A small protein that settles on a helical surface must displace water from polar and nonpolar groups alike, matching the shape of the one kind while finding partners for the other. This was the problem facing a 64-residue minibinder directed at a HEAT repeat domain-containing protein from Nocardia.

Target sequence: MVGLDPALRRLTRDIGKLLQPYGFDGADPRWARVTPDGVAVVGRDRIQRTWTDGQQVARFGLAAAATPIAWWEFQQWRAARHGRAHPPLAEATGPGLVETREIGAEGAESWSLGTDPAQEGQQVRQADLDALRADLPRRVHACARRALRLLEPDRYLDELLAVPDPDLATREAIAILLAAQGQGPRLDEALERLRAGAADSAAVTAAADVVAYVRDRAPVA

Starting binder sequence: MRRRRLRRRLEAWIDPETNFWFLTIRRGDDIDVIIYRFGDSIFIFFYDGSYISFPASQLSLFLR

All structures and effects on binding came from a computer model's assessment of the interface, and none was measured. Each round altered the current lead, the best binder up to that point. The starting design could not be placed on the target with confidence.

Round 1 changed F to L at position 22, in the binder's second strand, and gave a poorer predicted binder. An aromatic ring became a smaller, branched side chain, but neither design had a reliable pose from which to explain the loss.

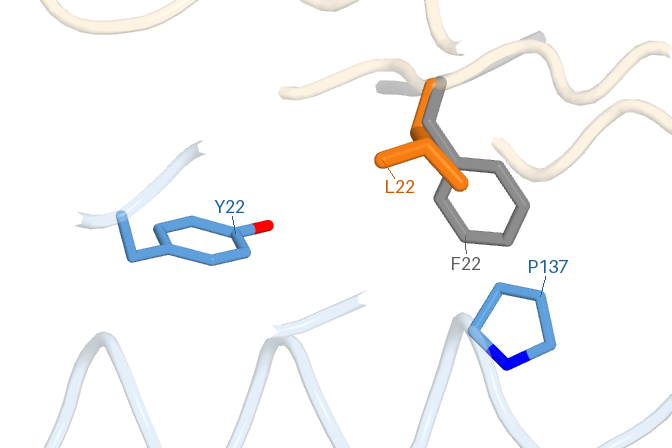
F to L at binder position 22 near target Y22 and P137, with the old side chain gray, the new one orange and target residues blue. Dashes in these pictures mark polar contacts in a single prediction; the text counts only contacts that most of the models share.

Round 2, W to A at position 13 in the first strand, left predicted binding about the same. The alanine made no consistent contact with the target, and the large indole appeared to contribute little at this stage. The starting design remained the current lead.

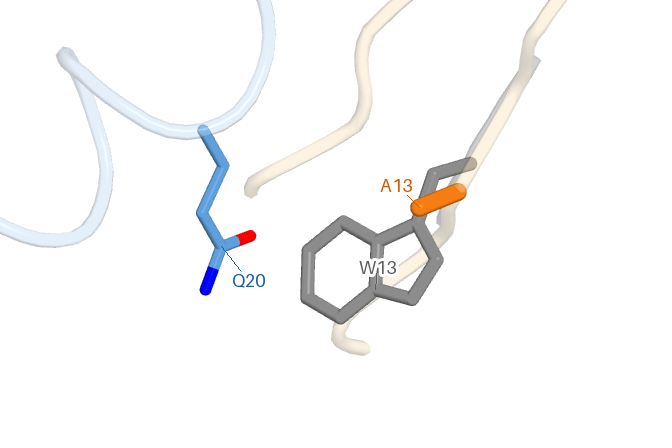
W to A at binder position 13, with target Q20.

With F to V at position 38 in the third strand, the round 3 variant was predicted to bind more weakly. Valine suits a strand but offers less nonpolar surface. Whether that mattered was unclear, since the pose stayed uncertain.

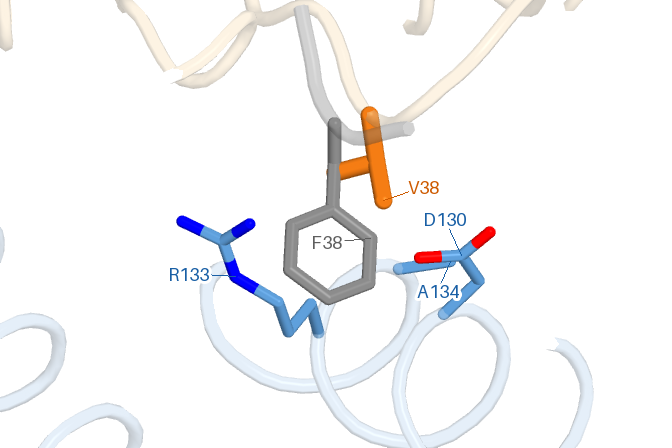
F to V at binder position 38, with target D130, R133 and A134.

Round 4 changed R to D at position 26 in the second strand, yielding a poorer predicted binder. The charge was reversed, but there were no dependable contacts to account for the effect.

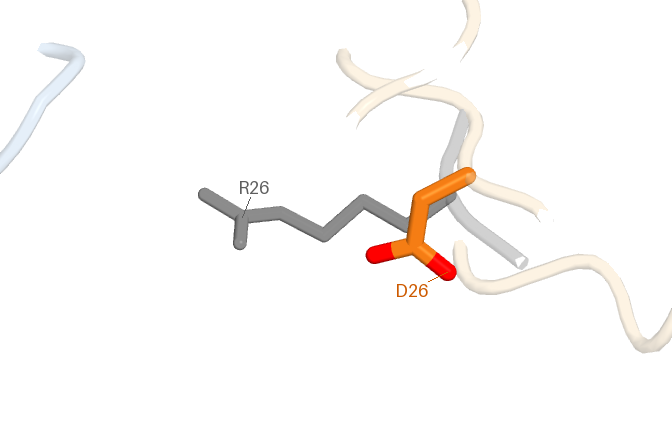
R to D at binder position 26, with no target residue near enough to draw.

In round 5, F to Y at position 43 in the fourth strand produced a design predicted to bind far more tightly. The binder now had a defined pose, with Y43 lying against target P137. Aromatic faces pair well with proline rings, although phenylalanine offers such a face too. The added hydroxyl had no identified hydrogen-bond partner, so the contacts did not explain the size of the gain. This variant became the current lead.

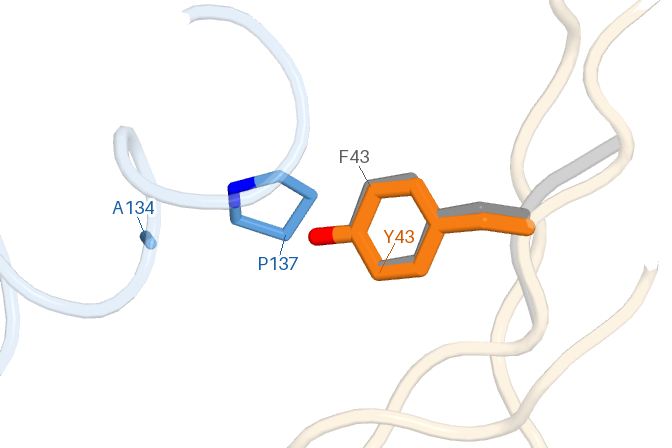
F to Y at binder position 43, with target A134 and P137.

Round 6 changed F to Y at position 38, and the variant was predicted to bind more weakly. Binder F38 had nestled among target D14, L18, R133, L136 and P137. Tyrosine kept these neighbours and added a hydrogen bond to D14. Elsewhere, binder R26 gained a hydrogen bond to the target P21 backbone and binder F45 met target R138, while binder Y36 left P21 and the binder's G49 backbone lost its hydrogen bond to target H141. The gains may not have repaid those losses and the cost of stripping water from the hydroxyl. F38 was retained.

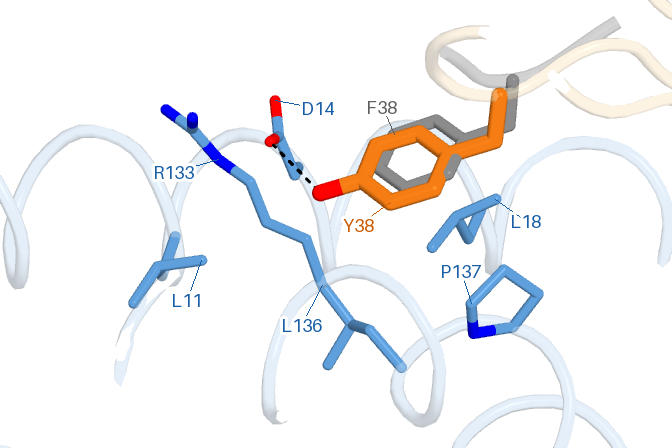
F to Y at binder position 38, with target D14, L18, R133, L136 and P137.

Round 7 combined F to R at position 22 with A to D at position 56, in the binder's helix, and made a far poorer predicted binder. Binder F22 had rested on target Q20 and P21, whereas A56 had no regular partner on the target. Afterwards the pose was unreliable. Replacing a contacting ring with a charge was a plausible cause, but the two effects could not be separated, and neither change was kept.

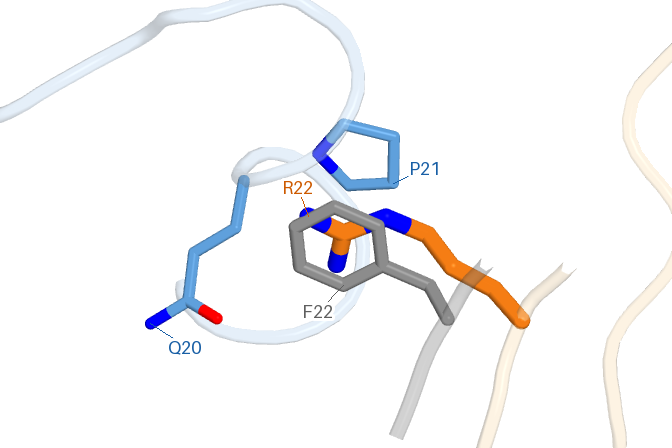
F to R at binder position 22, with target Q20 and P21.

Round 8 paired F to I at position 22 with Y to L at position 36, in the third strand, and the result was predicted to bind more tightly. Binder I22 only grazed target K17, L18 and P21. Binder L36 preserved the tyrosine's contacts with target L18 and P137 but gave up P21.

The surroundings shifted too. Binder W13 moved from target Q20 to K17, binder F20 reached target D14, and binder F38 lost target L18. Binder R26 drew away from the like charge of target R33 and hydrogen-bonded to the P21 backbone. The benefit may have come from this general resettling, and both changes entered the current lead.

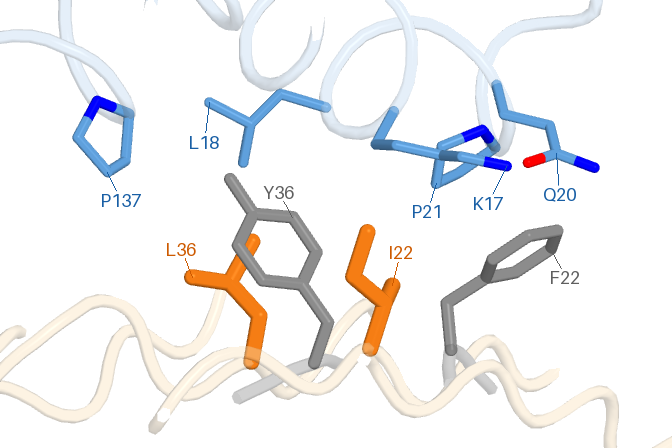
F to I at binder position 22 and Y to L at position 36, with target K17, L18, Q20, P21 and P137.

Round 9, L to Y at position 36, gave a far poorer predicted binder. Leucine had bridged target L18 and P137, and with tyrosine restored no trustworthy pose remained. Leucine therefore mattered greatly alongside binder I22. Because Y36 had been accommodated alongside F22, the fit of the larger ring probably depended on its neighbours.

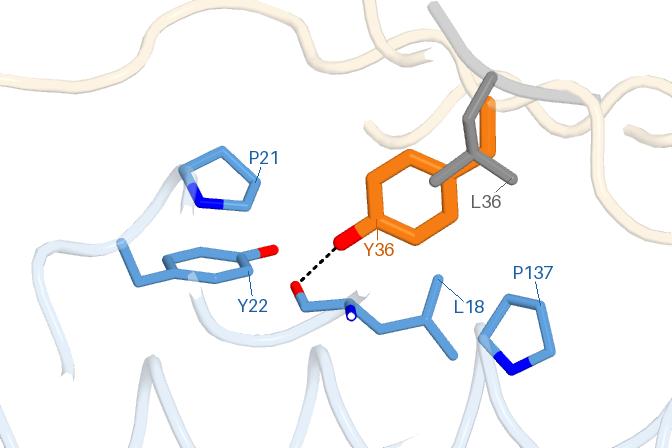
L to Y at binder position 36, with target L18, P21, Y22 and P137.

After L to K at position 36 in round 10, the design was predicted to bind far more weakly. Its placement became uncertain, perhaps because the nonpolar patch formed by target L18 and P137 offered nothing to compensate a buried charge. L36 stayed.

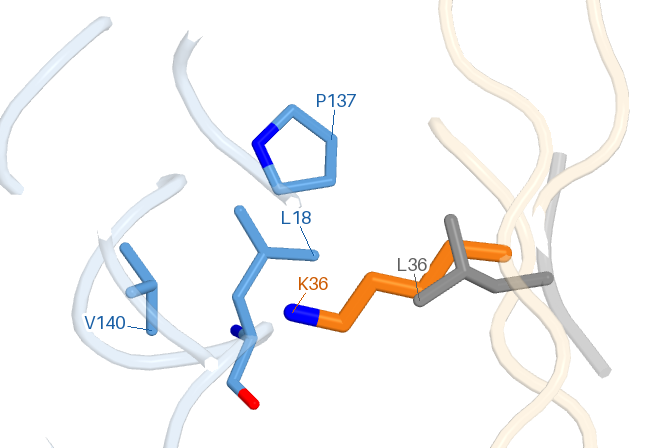
L to K at binder position 36, with target L18, P137 and V140.

Round 11 changed F to N at position 20, in a loop, and produced a poorer predicted binder. The ring had covered parts of target D14, K17 and L18, whereas asparagine found no lasting contact. Target L18 also lost binder L36 while gaining I22 and F38. A short amide probably could not replace the ring's broad surface, and F20 was kept.

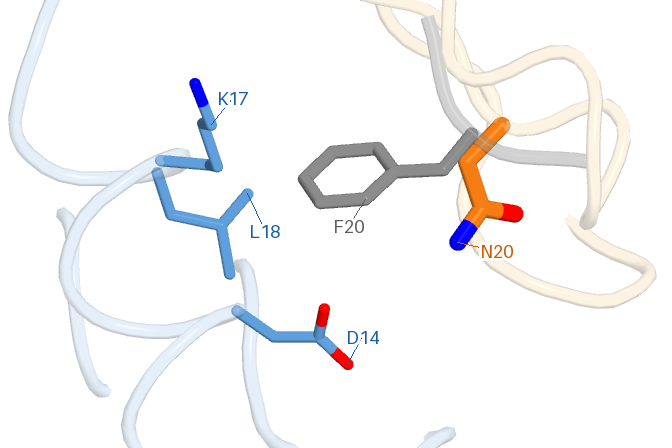
F to N at binder position 20, with target D14, K17 and L18.

In round 12, I to Y at position 22 made a better predicted binder. Where isoleucine had merely brushed the surface, tyrosine lay against target Q20 and P21, as phenylalanine once had. Binder D15 formed a salt bridge with target K17, and binder F38 regained target L18. Against this, binder W13, F20 and I31 lost contacts with target K17, D14 and P21 respectively, and binder R26 again approached target R33. The fuller packing and the ion pair plausibly outweighed these costs. The tyrosine was carried forward.

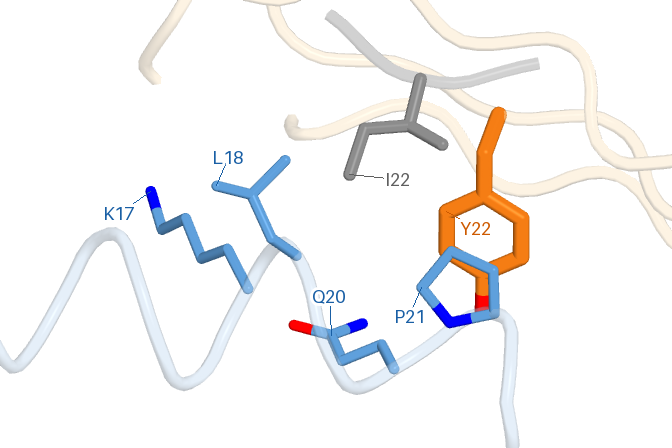
I to Y at binder position 22, with target K17, L18, Q20 and P21.

Round 13 changed T to S at position 18, in a loop, and predicted binding was essentially unchanged. Both side chains just skimmed target K17, suggesting that threonine's extra methyl group did little. The current lead kept T18.

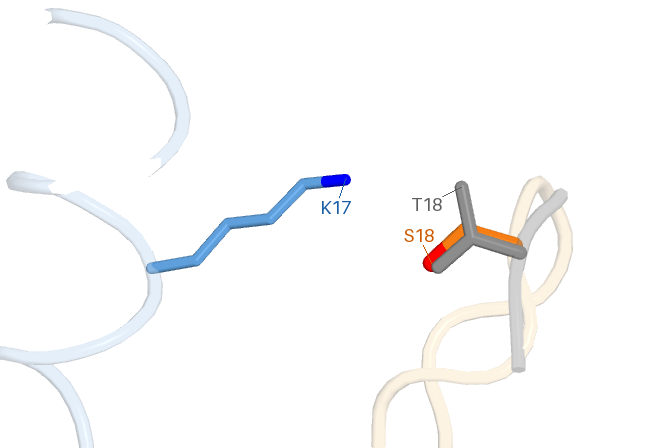
T to S at binder position 18, with target K17.

With R to Y at position 26, the round 14 design was predicted to bind more tightly. The arginine had held a positive charge close to target R33, which the neutral tyrosine touched only lightly. Binder T18 gained a hydrogen bond to target K17, and binder T24 exchanged packing against target P21 for a hydrogen bond to its backbone, while binder F38 lost target L136. Relief of repulsion and the new bonds seemed likelier causes than packing by the ring itself. This design became the current lead.

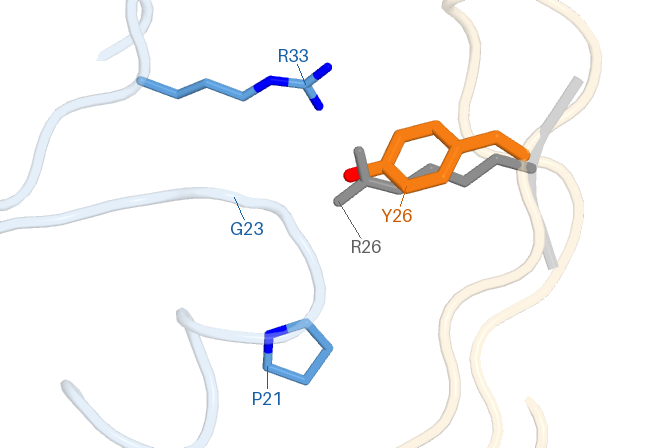
R to Y at binder position 26, with target P21, G23 and R33.

Round 15 changed Y to E at position 26 and gave a far poorer predicted binder. Glutamate might have been expected to pair with target R33, but it made no persistent contact, and binder T24 reverted from hydrogen bonding to packing at target P21. The contacts only partly explained so large a loss. Together with the earlier aspartate result, it suggested that an opposite charge nearby was not enough to make an acid useful. Y26 was retained.

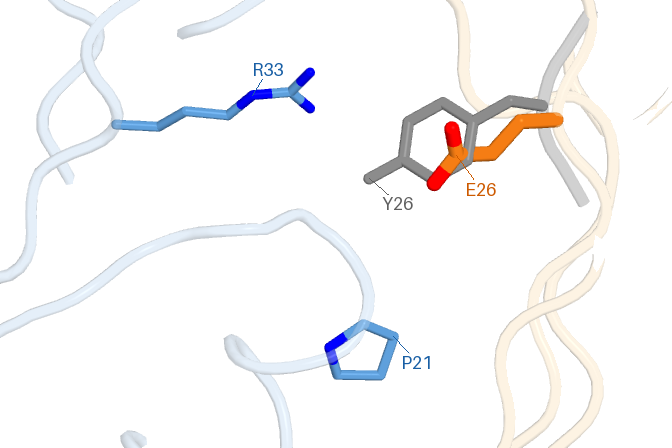
Y to E at binder position 26, with target P21 and R33.

The best design overall was that of round 14, which had a confidently modelled interface and was predicted to bind far more tightly than the start. It differed from the start by F to Y at position 22, R to Y at position 26, Y to L at position 36 and F to Y at position 43.

Final binder sequence: MRRRRLRRRLEAWIDPETNFWYLTIYRGDDIDVIILRFGDSIYIFFYDGSYISFPASQLSLFLR

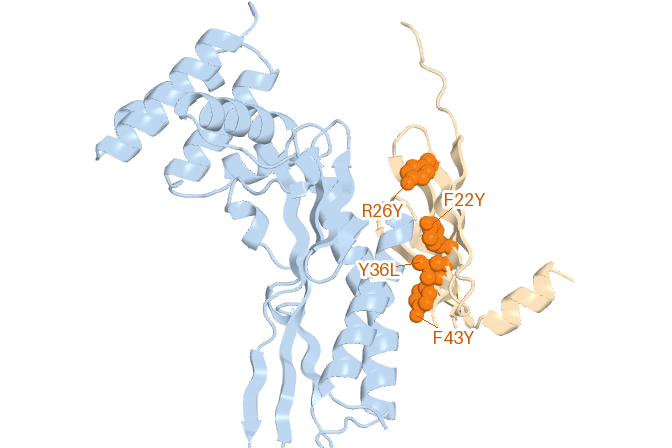
The final complex, with the target pale blue, the binder pale orange and side chains that differ from the start as orange spheres.

The predictions favored a largely aromatic face laid over target L18, P21 and P137. On the binder, this meant tyrosines at positions 22 and 43 against the two prolines, leucine at 36 against target L18, phenylalanines at 20 and 38, and a neutral tyrosine at 26. Binder I31, I34, F45 and Y51 extended the packing, although they were never varied. Polar contacts completed the interface: binder D15 and T18 engaged target K17, binder T24 bonded to the target P21 backbone, and the backbones of binder Y47 and G49 bonded to target R145 and H141 respectively. The predictions disfavored smaller side chains at binder positions 20 and 38, a hydroxyl on ring 38, aliphatic replacements for the ring at 22, either charge at 26, and lysine at 36, as well as tyrosine there when isoleucine occupied position 22.